# Changing a minibinder against a ProQ/FinO domain protein

The target is a ProQ/FinO domain-containing protein from Candidatus Hamiltonella defensa.

Target sequence: MKNESQFNRIKSVLTFLSQKFPRCFVLQGKVRPLKIGIFQDLTERLQGEKLTKTQLRSAVRFYTLGWRYLFSMKSGAKRIDLEGFSCETVEEQHEKHAQKQLSDANIRRQKRKNDAQMNKKSQAIVNRDQLG

Starting binder sequence: MTEEEFWKEYEKFMYDNVSLPQDLDMAIDYFEENGASEEDMKDIKEYYYEEFKQSVKRFLERLKELSQ

Co-folded model of the target and the binder:
Amino acid sequence: MKNESQFNRIKSVLTFLSQKFPRCFVLQGKVRPLKIGIFQDLTERLQGEKLTKTQLRSAVRFYTLGWRYLFSMKSGAKRIDLEGFSCETVEEQHEKHAQKQLSDANIRRQKRKNDAQMNKKSQAIVNRDQLG
Amino acid sequence: MTEEEFWKEYEKFMYDNVSLPQDLDMAIDYFEENGASEEDMKDIKEYYYEEFKQSVKRFLERLKELSQ
């Protein structure tokens, strides 16, 4: 059975959200922190749409795990609602959490790069020995 | 265009692109933890490559506009 890509489904939902709420969800450029509780606002505003709460939750979670979102989580920065209006500020604890997430992601990226380089080097050695 | 205009546009371009390796890695992490398929990994890589191409295209278009 052919499975649809989960990634493409998430990106499709994010594209929809950026079109429906363009002052809130952005695909390019500067990202701003979201209102605490914005998921509840979404479910209320989208009751008539053909989207499940699971689809919405996955898309919002993926959006808030992106580098631009985490970088925007600066103490004192304004959070925005679905209409793009400022409603509350990012607290210091939220900034610290975001900074840790960025640091952890950078560590995983470096590890992934190192592992890929070692595997490519090992494969090249194996190929050379077989040809030789 | 002025030097200031160029550097402002370059900073926007760099902002969009500095995140792409991290966003790629975070997408990979997310889907590996959630039962990623081979199609997910292919689509993730294609998406971020296309995002880079589009960011370059937007940057070049903006520079062309500022040169008028």
């Amino acid at each position: 059975m052919k499975n649809e890509s989960q990634f493409n489904r998430i990106k499709s939902v994010l594209t929809f959200l950026s079109q429906k709420f363009p002052r809130c969800f952005v695909l390019q450029g500067k990202v701003r922190p979201l209102k605490i509780g914005i998921f509840q606002d979404l479910t209320e505003r989208l009751q008539g749409e053909k989207l499940t709460k699971t689809q919405l939750r996955s898309a919002v979670r993926f959006y808030t795990l992106g580098w631009r979102y985490l970088f925007s989580m600066k103490s004192g920065a304004k959070r925005i609602d679905l209409e793009g209006f400022s409603c509350e500020t990012v607290e210091e604890q939220h900034e610290k959490h975001a900074q840790k997430q960025l640091s952890d992601a950078n560590i995983r990226r470096q590890k992934r790069k190192n592992d890929a380089q070692m595997n490519k080097k090992s494969q090249a050695i194996v190929n050379r020995d077989q040809l030789g | 265009m002025t030097e200031e205009e160029f550097w402002k546009e370059y900073e926007k371009f760099m902002y969009d692109n500095v995140s792409l390796p991290q966003d790629l890695d975070m997408a990979i992490d997310y889907f590996e933890e959630n039962g990623a398929s081979e199609e997910d990994m292919k689509d993730i890589k294609e998406y971020y490559y296309e995002e880079f191409k589009q960011s370059v295209k937007r940057f070049l278009e903006r520079l062309k506009e500022l040169s008028q």

All structures and outcomes here come from computation, and none has been measured in an experiment.

## Round 1: E32K

How does E32K rate against the starting design: does it help, hurt or make no difference?

Result: It makes no real difference to predicted binding. The change turns a negative charge on the binder's first helix into a positive one. Neither version has a reliably modelled position on the target, so no contacts can be compared. The starting design remains the best design so far.

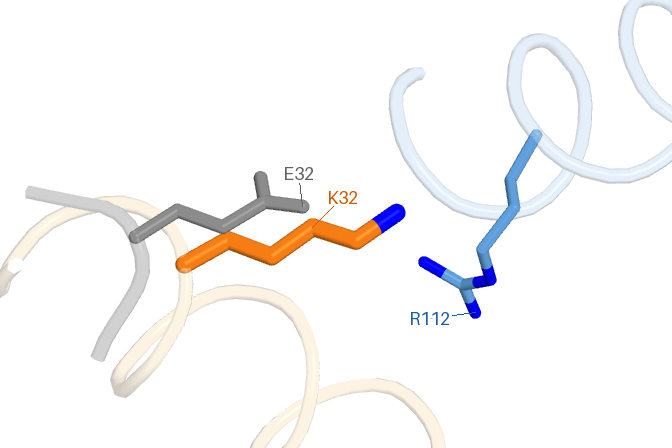
E32K is shown near target Arg112, with the old side chain in gray, the new one in orange and the target's residues in blue. Here and below, any dashes link polar atoms that lie close in one sampled model; some don't hold up in repeat predictions, and the text doesn't count them.

## Round 2: R58E

Should R58E be considered a gain-of-binding variant?

Result: No, it is predicted to lose binding. This charge reversal runs from positive to negative and lies on the binder's second helix. The binder's placement is uncertain before and after, which leaves the loss unexplained. Arg58 stays.

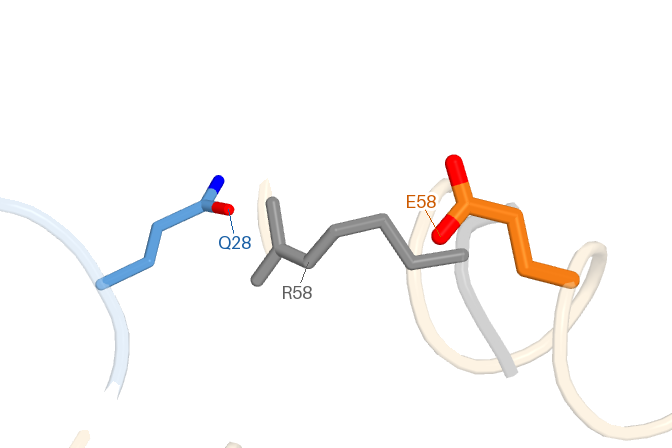
R58E is shown with target Gln28.

## Round 3: E39D

Could E39D cost the binder some of its grip on the target?

Result: No, the predicted grip stays about as before. Aspartate keeps the negative charge at this second-helix position on a side chain one carbon shorter. There is still no dependable model of how the proteins meet, and the change is set aside.

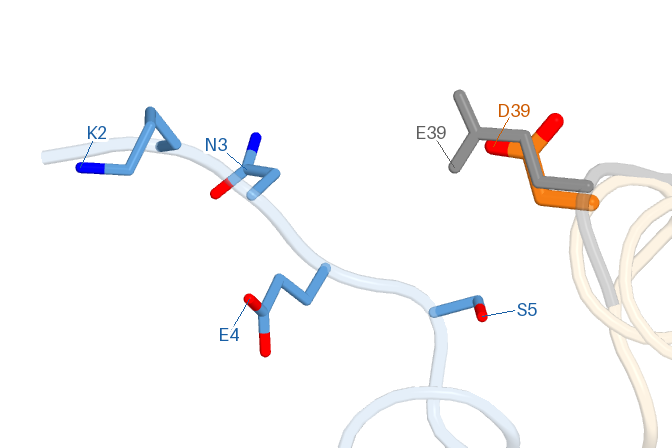
E39D is shown with target Lys2, Asn3, Glu4 and Ser5.

## Round 4: D23I

Which label fits D23I: beneficial, detrimental or neutral?

Result: Detrimental, according to the prediction. Isoleucine gives the binder's first helix a branched hydrocarbon in place of a group able to form salt bridges and hydrogen bonds. Losing that polar chemistry may matter, but neither version docks convincingly enough to reveal a partner. Asp23 is kept.

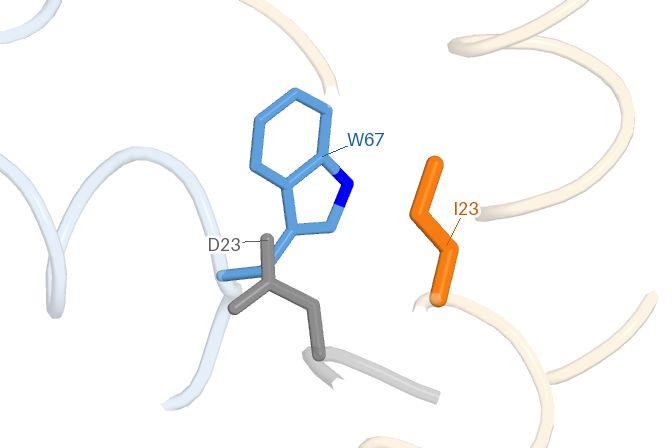
D23I is shown with target Trp67, with the old binder laid onto the new pose.

## Round 5: F31Y

What happens to predicted affinity with F31Y?

Result: Predicted affinity falls. Tyrosine adds a hydroxyl to this aromatic ring on the binder's first helix. Burying a polar group without a partner is generally costly, although with both placements uncertain this is only a possible reason. The binder keeps Phe31.

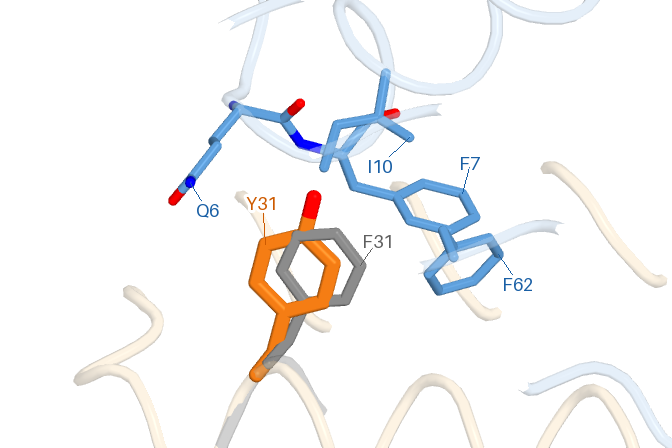
F31Y is shown with target Gln6, Phe7, Ile10 and Phe62.

## Round 6: I44Y

Is the binder with I44Y weaker or stronger?

Result: Neither, as predicted binding is about level. A large aromatic side chain replaces a smaller aliphatic one on the second helix, and the binder still finds no well-defined position on the target. The starting sequence continues as the best design so far.

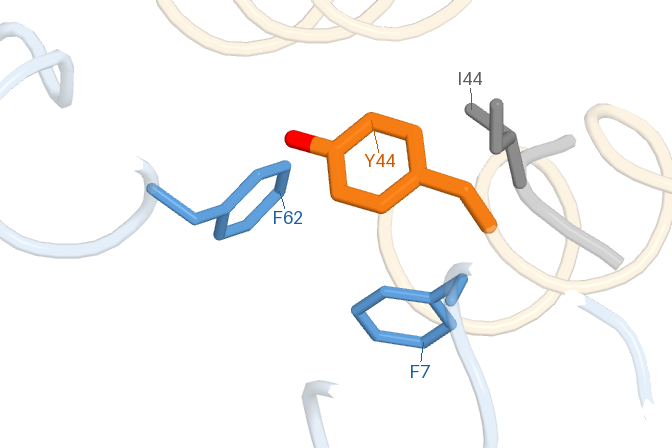
I44Y is shown with target Phe7 and Phe62.

## Round 7: Y30R

Does Y30R help, hurt or leave binding unchanged?

Result: It helps, with a large gain in predicted binding. With Tyr30 on its first helix, the binder has no trustworthy placement. With Arg30, a defined interface appears, in which the arginine lies against target Leu65 and hydrogen bonds to that residue's backbone.

Arginine suits such a site because its long stem can pack against a nonpolar neighbor while its tip donates hydrogen bonds. This pairing plausibly anchors the helix, even though it brings the positive charge close to target Arg108. Y30R is carried forward in the new best design so far.

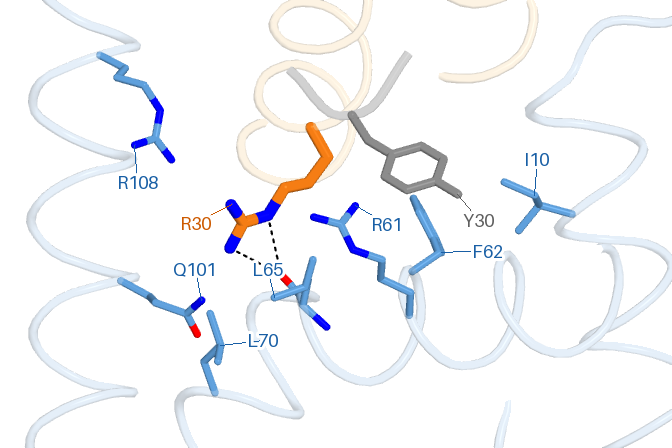
Y30R is shown with target Ile10, Arg61, Phe62, Leu65, Leu70, Gln101 and Arg108.

## Round 8: N17M and Y47F

Should the binder with N17M and Y47F be considered a gain-of-binding variant?

Result: Yes, it gains a great deal of predicted binding. Position 17, on the binder's first helix, makes no lasting target contact as asparagine or methionine. Position 47, on the second helix, rests against target Phe7 and Lys11 with either ring.

The differences appear elsewhere. Binder Tyr15 now packs against target Gly29, Lys30 and Arg68, and binder Arg30 is no longer close to the like charge of target Arg108. Meanwhile, binder Met26 loses contact with target Gly66, and binder Asp29 with target Ala105.

Removing the hydroxyl at position 47 may suit its largely nonpolar contacts, and methionine, which favors helices more than asparagine does, may steady the first helix. Neither change is tested alone, so the credit cannot be divided. Both join Y30R in the best design so far.

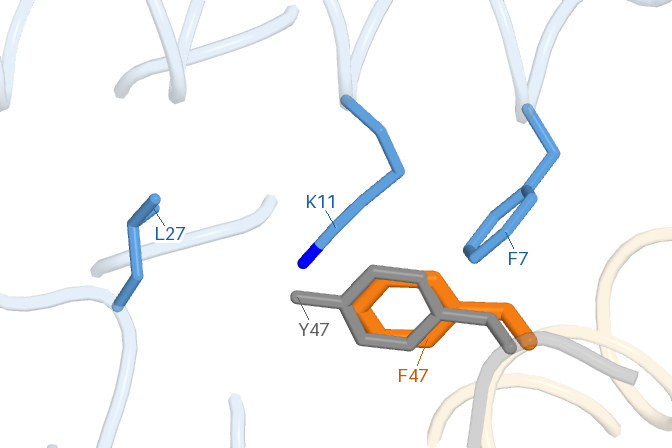
Y47F is shown with target Phe7, Lys11 and Leu27.

## Round 9: Q54K

Could Q54K loosen the binder's hold on the target?

Result: No, the predicted hold is much the same. Gln54, on the binder's second helix, has no consistent target contact in this design, and lysine only grazes target Gln28. A hydrogen bond from binder Arg58 to target Gln28 disappears without an evident penalty. The change is not adopted.

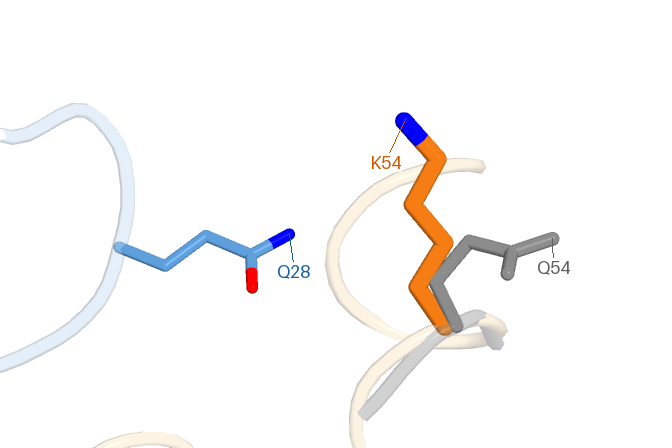
Q54K is shown with target Gln28.

## Round 10: S19A

Is S19A best labelled beneficial, detrimental or neutral?

Result: Neutral for predicted binding. Serine and alanine at this first-helix position both fit against target Trp67 and Arg68, suggesting that a small side chain is enough and the hydroxyl is dispensable. Binder Tyr15 gains contact with target Trp67, and binder Arg30 with target Arg61, but these bring no clear advantage. Ser19 stays.

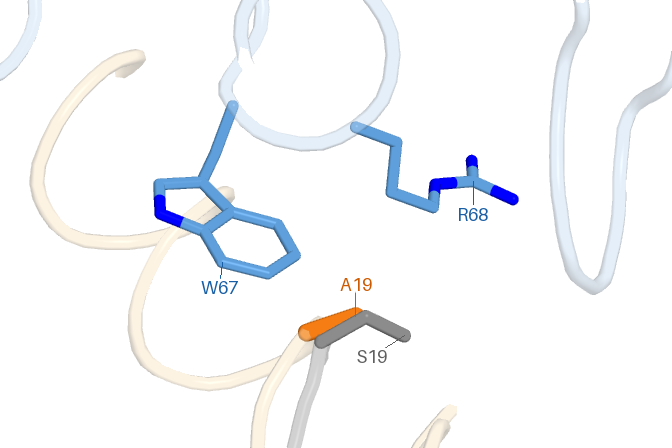
S19A is shown with target Trp67 and Arg68.

## Round 11: E51Q

How does predicted affinity respond to E51Q?

Result: Predicted affinity rises. Glu51, on the binder's second helix, only brushes target Gln28. Gln51 packs against target Leu27 and Gln28 and forms a hydrogen bond with the latter. The amide is nearly the same size as the acid, but it is uncharged and can donate as well as accept hydrogen bonds, which probably makes it easier to settle against this loop.

Other contacts shift too. Binder Asp16 gains a hydrogen bond to the backbone of target Gly29, binder Asp40 gains one to target Ser5, and binder Met26 reaches target Leu102. Binder Asp29 loses its salt bridge with target Arg108, and binder Phe31 its contact with target Gln6. E51Q is added to the best design so far.

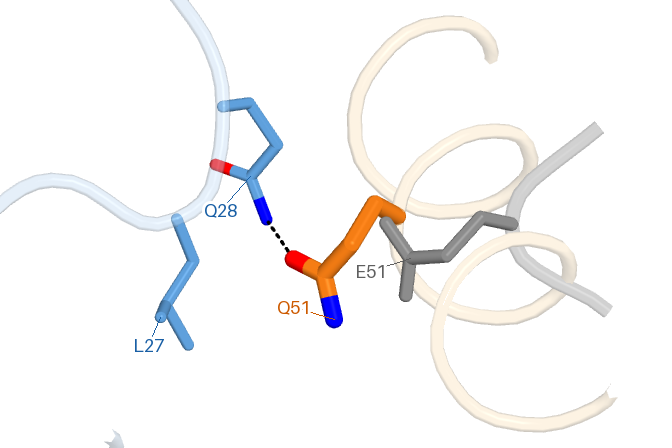
E51Q is shown with target Leu27 and Gln28.

## Round 12: E39Q

Does E39Q make the binder weaker or stronger?

Result: Neither, in the prediction. Glutamate and glutamine at this second-helix position both lie against target Ser5, so the contact seems not to need a charge. Binder Gln54 loses the contact it makes with target Gln28 in the best design so far, at little apparent cost. Glu39 is retained.

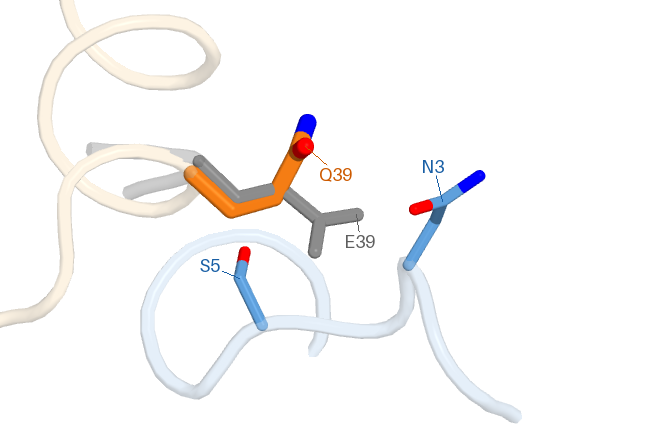
E39Q is shown with target Asn3 and Ser5.

## Round 13: Q22E and D25E

Taken together, do Q22E and D25E help, hurt or make no difference?

Result: They make little difference to predicted binding. Both lie on the binder's first helix. Glu22 keeps glutamine's packing against target Trp67 and adds a salt bridge to target Arg109. Glu25 keeps aspartate's packing and salt bridge with target Arg109 and also pairs with target Arg112.

However, binder Met26 loses target Leu102, and binder Gln54 loses target Gln28. These losses may offset the new charge pairs, or the pairs may add little because water competes for them. Neither change is kept.

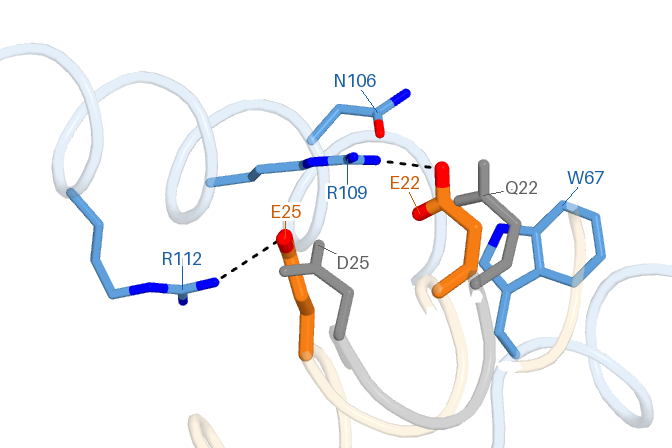
Q22E and D25E are shown with target Trp67, Asn106, Arg109 and Arg112.

## Round 14: D25E

Does D25E on its own count as a gain-of-binding variant?

Result: No, predicted binding is essentially unchanged. The longer acid still packs against target Arg109 but lacks the salt bridge that Asp25 makes, and binder Met26 again loses target Leu102. Designs with fewer and with more salt bridges here fare alike, which suggests that these bridges are not decisive. Asp25 stays.

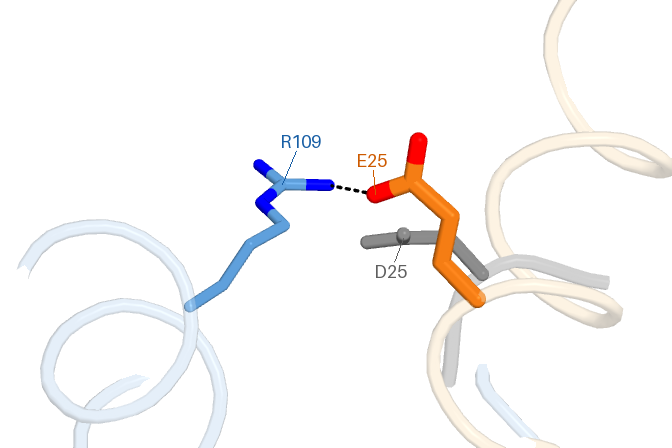
D25E is shown with target Arg109.

## Round 15: D29R

Could D29R cost the binder some of its grip?

Result: No, the modelled grip is about as firm as before. Asp29, on the binder's first helix, packs against target Arg112. Arginine preserves that contact while placing two positive charges close together, and binder Met26 loses target Leu102. Flexible side chains and surrounding water may soften the repulsion. The change is not carried forward.

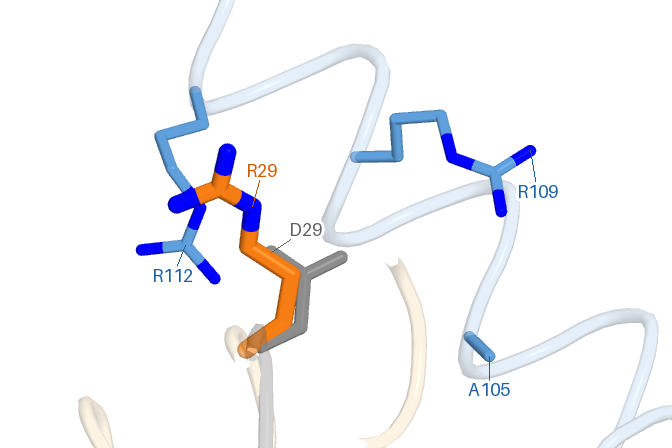
D29R is shown with target Ala105, Arg109 and Arg112.

## Round 16: F31R and D40S

Which label fits the combination of F31R and D40S: beneficial, detrimental or neutral?

Result: Detrimental to predicted binding. Phe31, on the binder's first helix, packs against target Phe7 and Phe62, whereas arginine only skims those rings and target Gln6 and Ile10. Asp40, on the second helix, hydrogen bonds to target Ser5 and to the backbone of target Gln6 and Phe7. Serine makes none of those bonds and has only glancing contact with target Ser5 and Phe7.

Elsewhere, binder Met26 trades target Ala105 for Gly66 and Leu70, binder Asp29 gains target Arg108, and binder Gln54 loses target Gln28. The likely costs are a charge in an aromatic patch and a side chain too short to replace the hydrogen bonds, though their shares cannot be separated. Both changes are dropped.

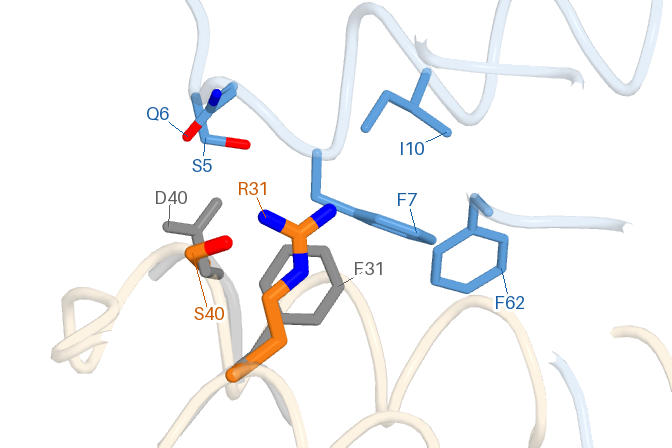
F31R and D40S are shown with target Ser5, Gln6, Phe7, Ile10 and Phe62.

## Round 17: Q22I

What change in predicted affinity follows from Q22I?

Result: Predicted affinity holds steady. Isoleucine on the binder's first helix packs against target Trp67, as glutamine does, while binder Gln54 loses target Gln28. Since glutamate also keeps the tryptophan contact in round 13, the position seems to accept varied chemistry. Gln22 remains.

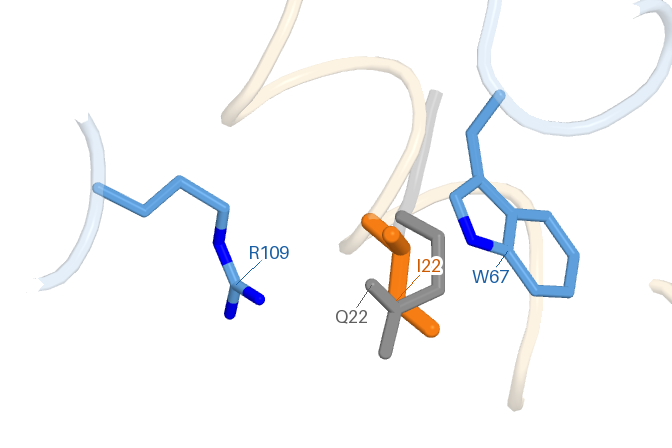
Q22I is shown with target Trp67 and Arg109.

## The resulting design

The best design overall carries N17M, Y30R, Y47F and E51Q. It is predicted to bind far better than the starting design, and its interface is modelled with confidence.

Final binder sequence: MTEEEFWKEYEKFMYDMVSLPQDLDMAIDRFEENGASEEDMKDIKEFYYEQFKQSVKRFLERLKELSQ

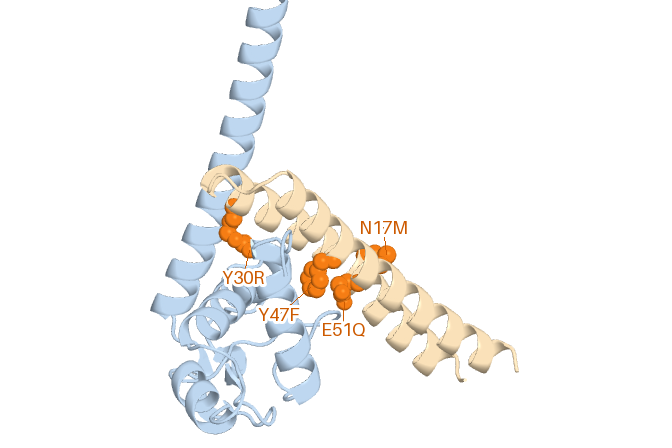
The whole final complex is shown with the target in pale blue, the binder in pale orange and the side chains that differ from the start as orange spheres.

## What this target wants from a binder

The predictions favor nonpolar side chains around target Phe7 and Phe62, supplied by binder Ala27, Phe31, Ile44 and Phe47 along with the ring of Tyr48. Binder Met26 adds packing against target Trp67, Leu102 and Ala105, and binder Tyr15 against target Gly29, Lys30 and Arg68. Phe47 and the non-contacting Met17 are favored as a pair.

They also favor well-placed hydrogen bonds. The clearest single gains come from binder Arg30, which reaches the backbone of target Leu65, and the neutral amide of binder Gln51 beside target Leu27 and Gln28. Acids suit binder position 40, at the backbone of target Gln6 and Phe7, and position 23, which bonds to the backbone of target Trp67 and Arg68 and forms a salt bridge with the latter.

Binder Asp25, Glu32 and Glu33 pair with target Arg109, Arg112 and Arg108, respectively, but adding salt bridges in this area brings no predicted gain. Binder positions 19, 22, 25, 29, 39 and 54 tolerate the substitutions tried.

The predictions argue against tyrosine at binder position 31 and against combining arginine there with serine at position 40. They also disfavor isoleucine at position 23 and glutamate at position 58, although those results, like the one for Tyr31, come from designs whose placement on the target is uncertain.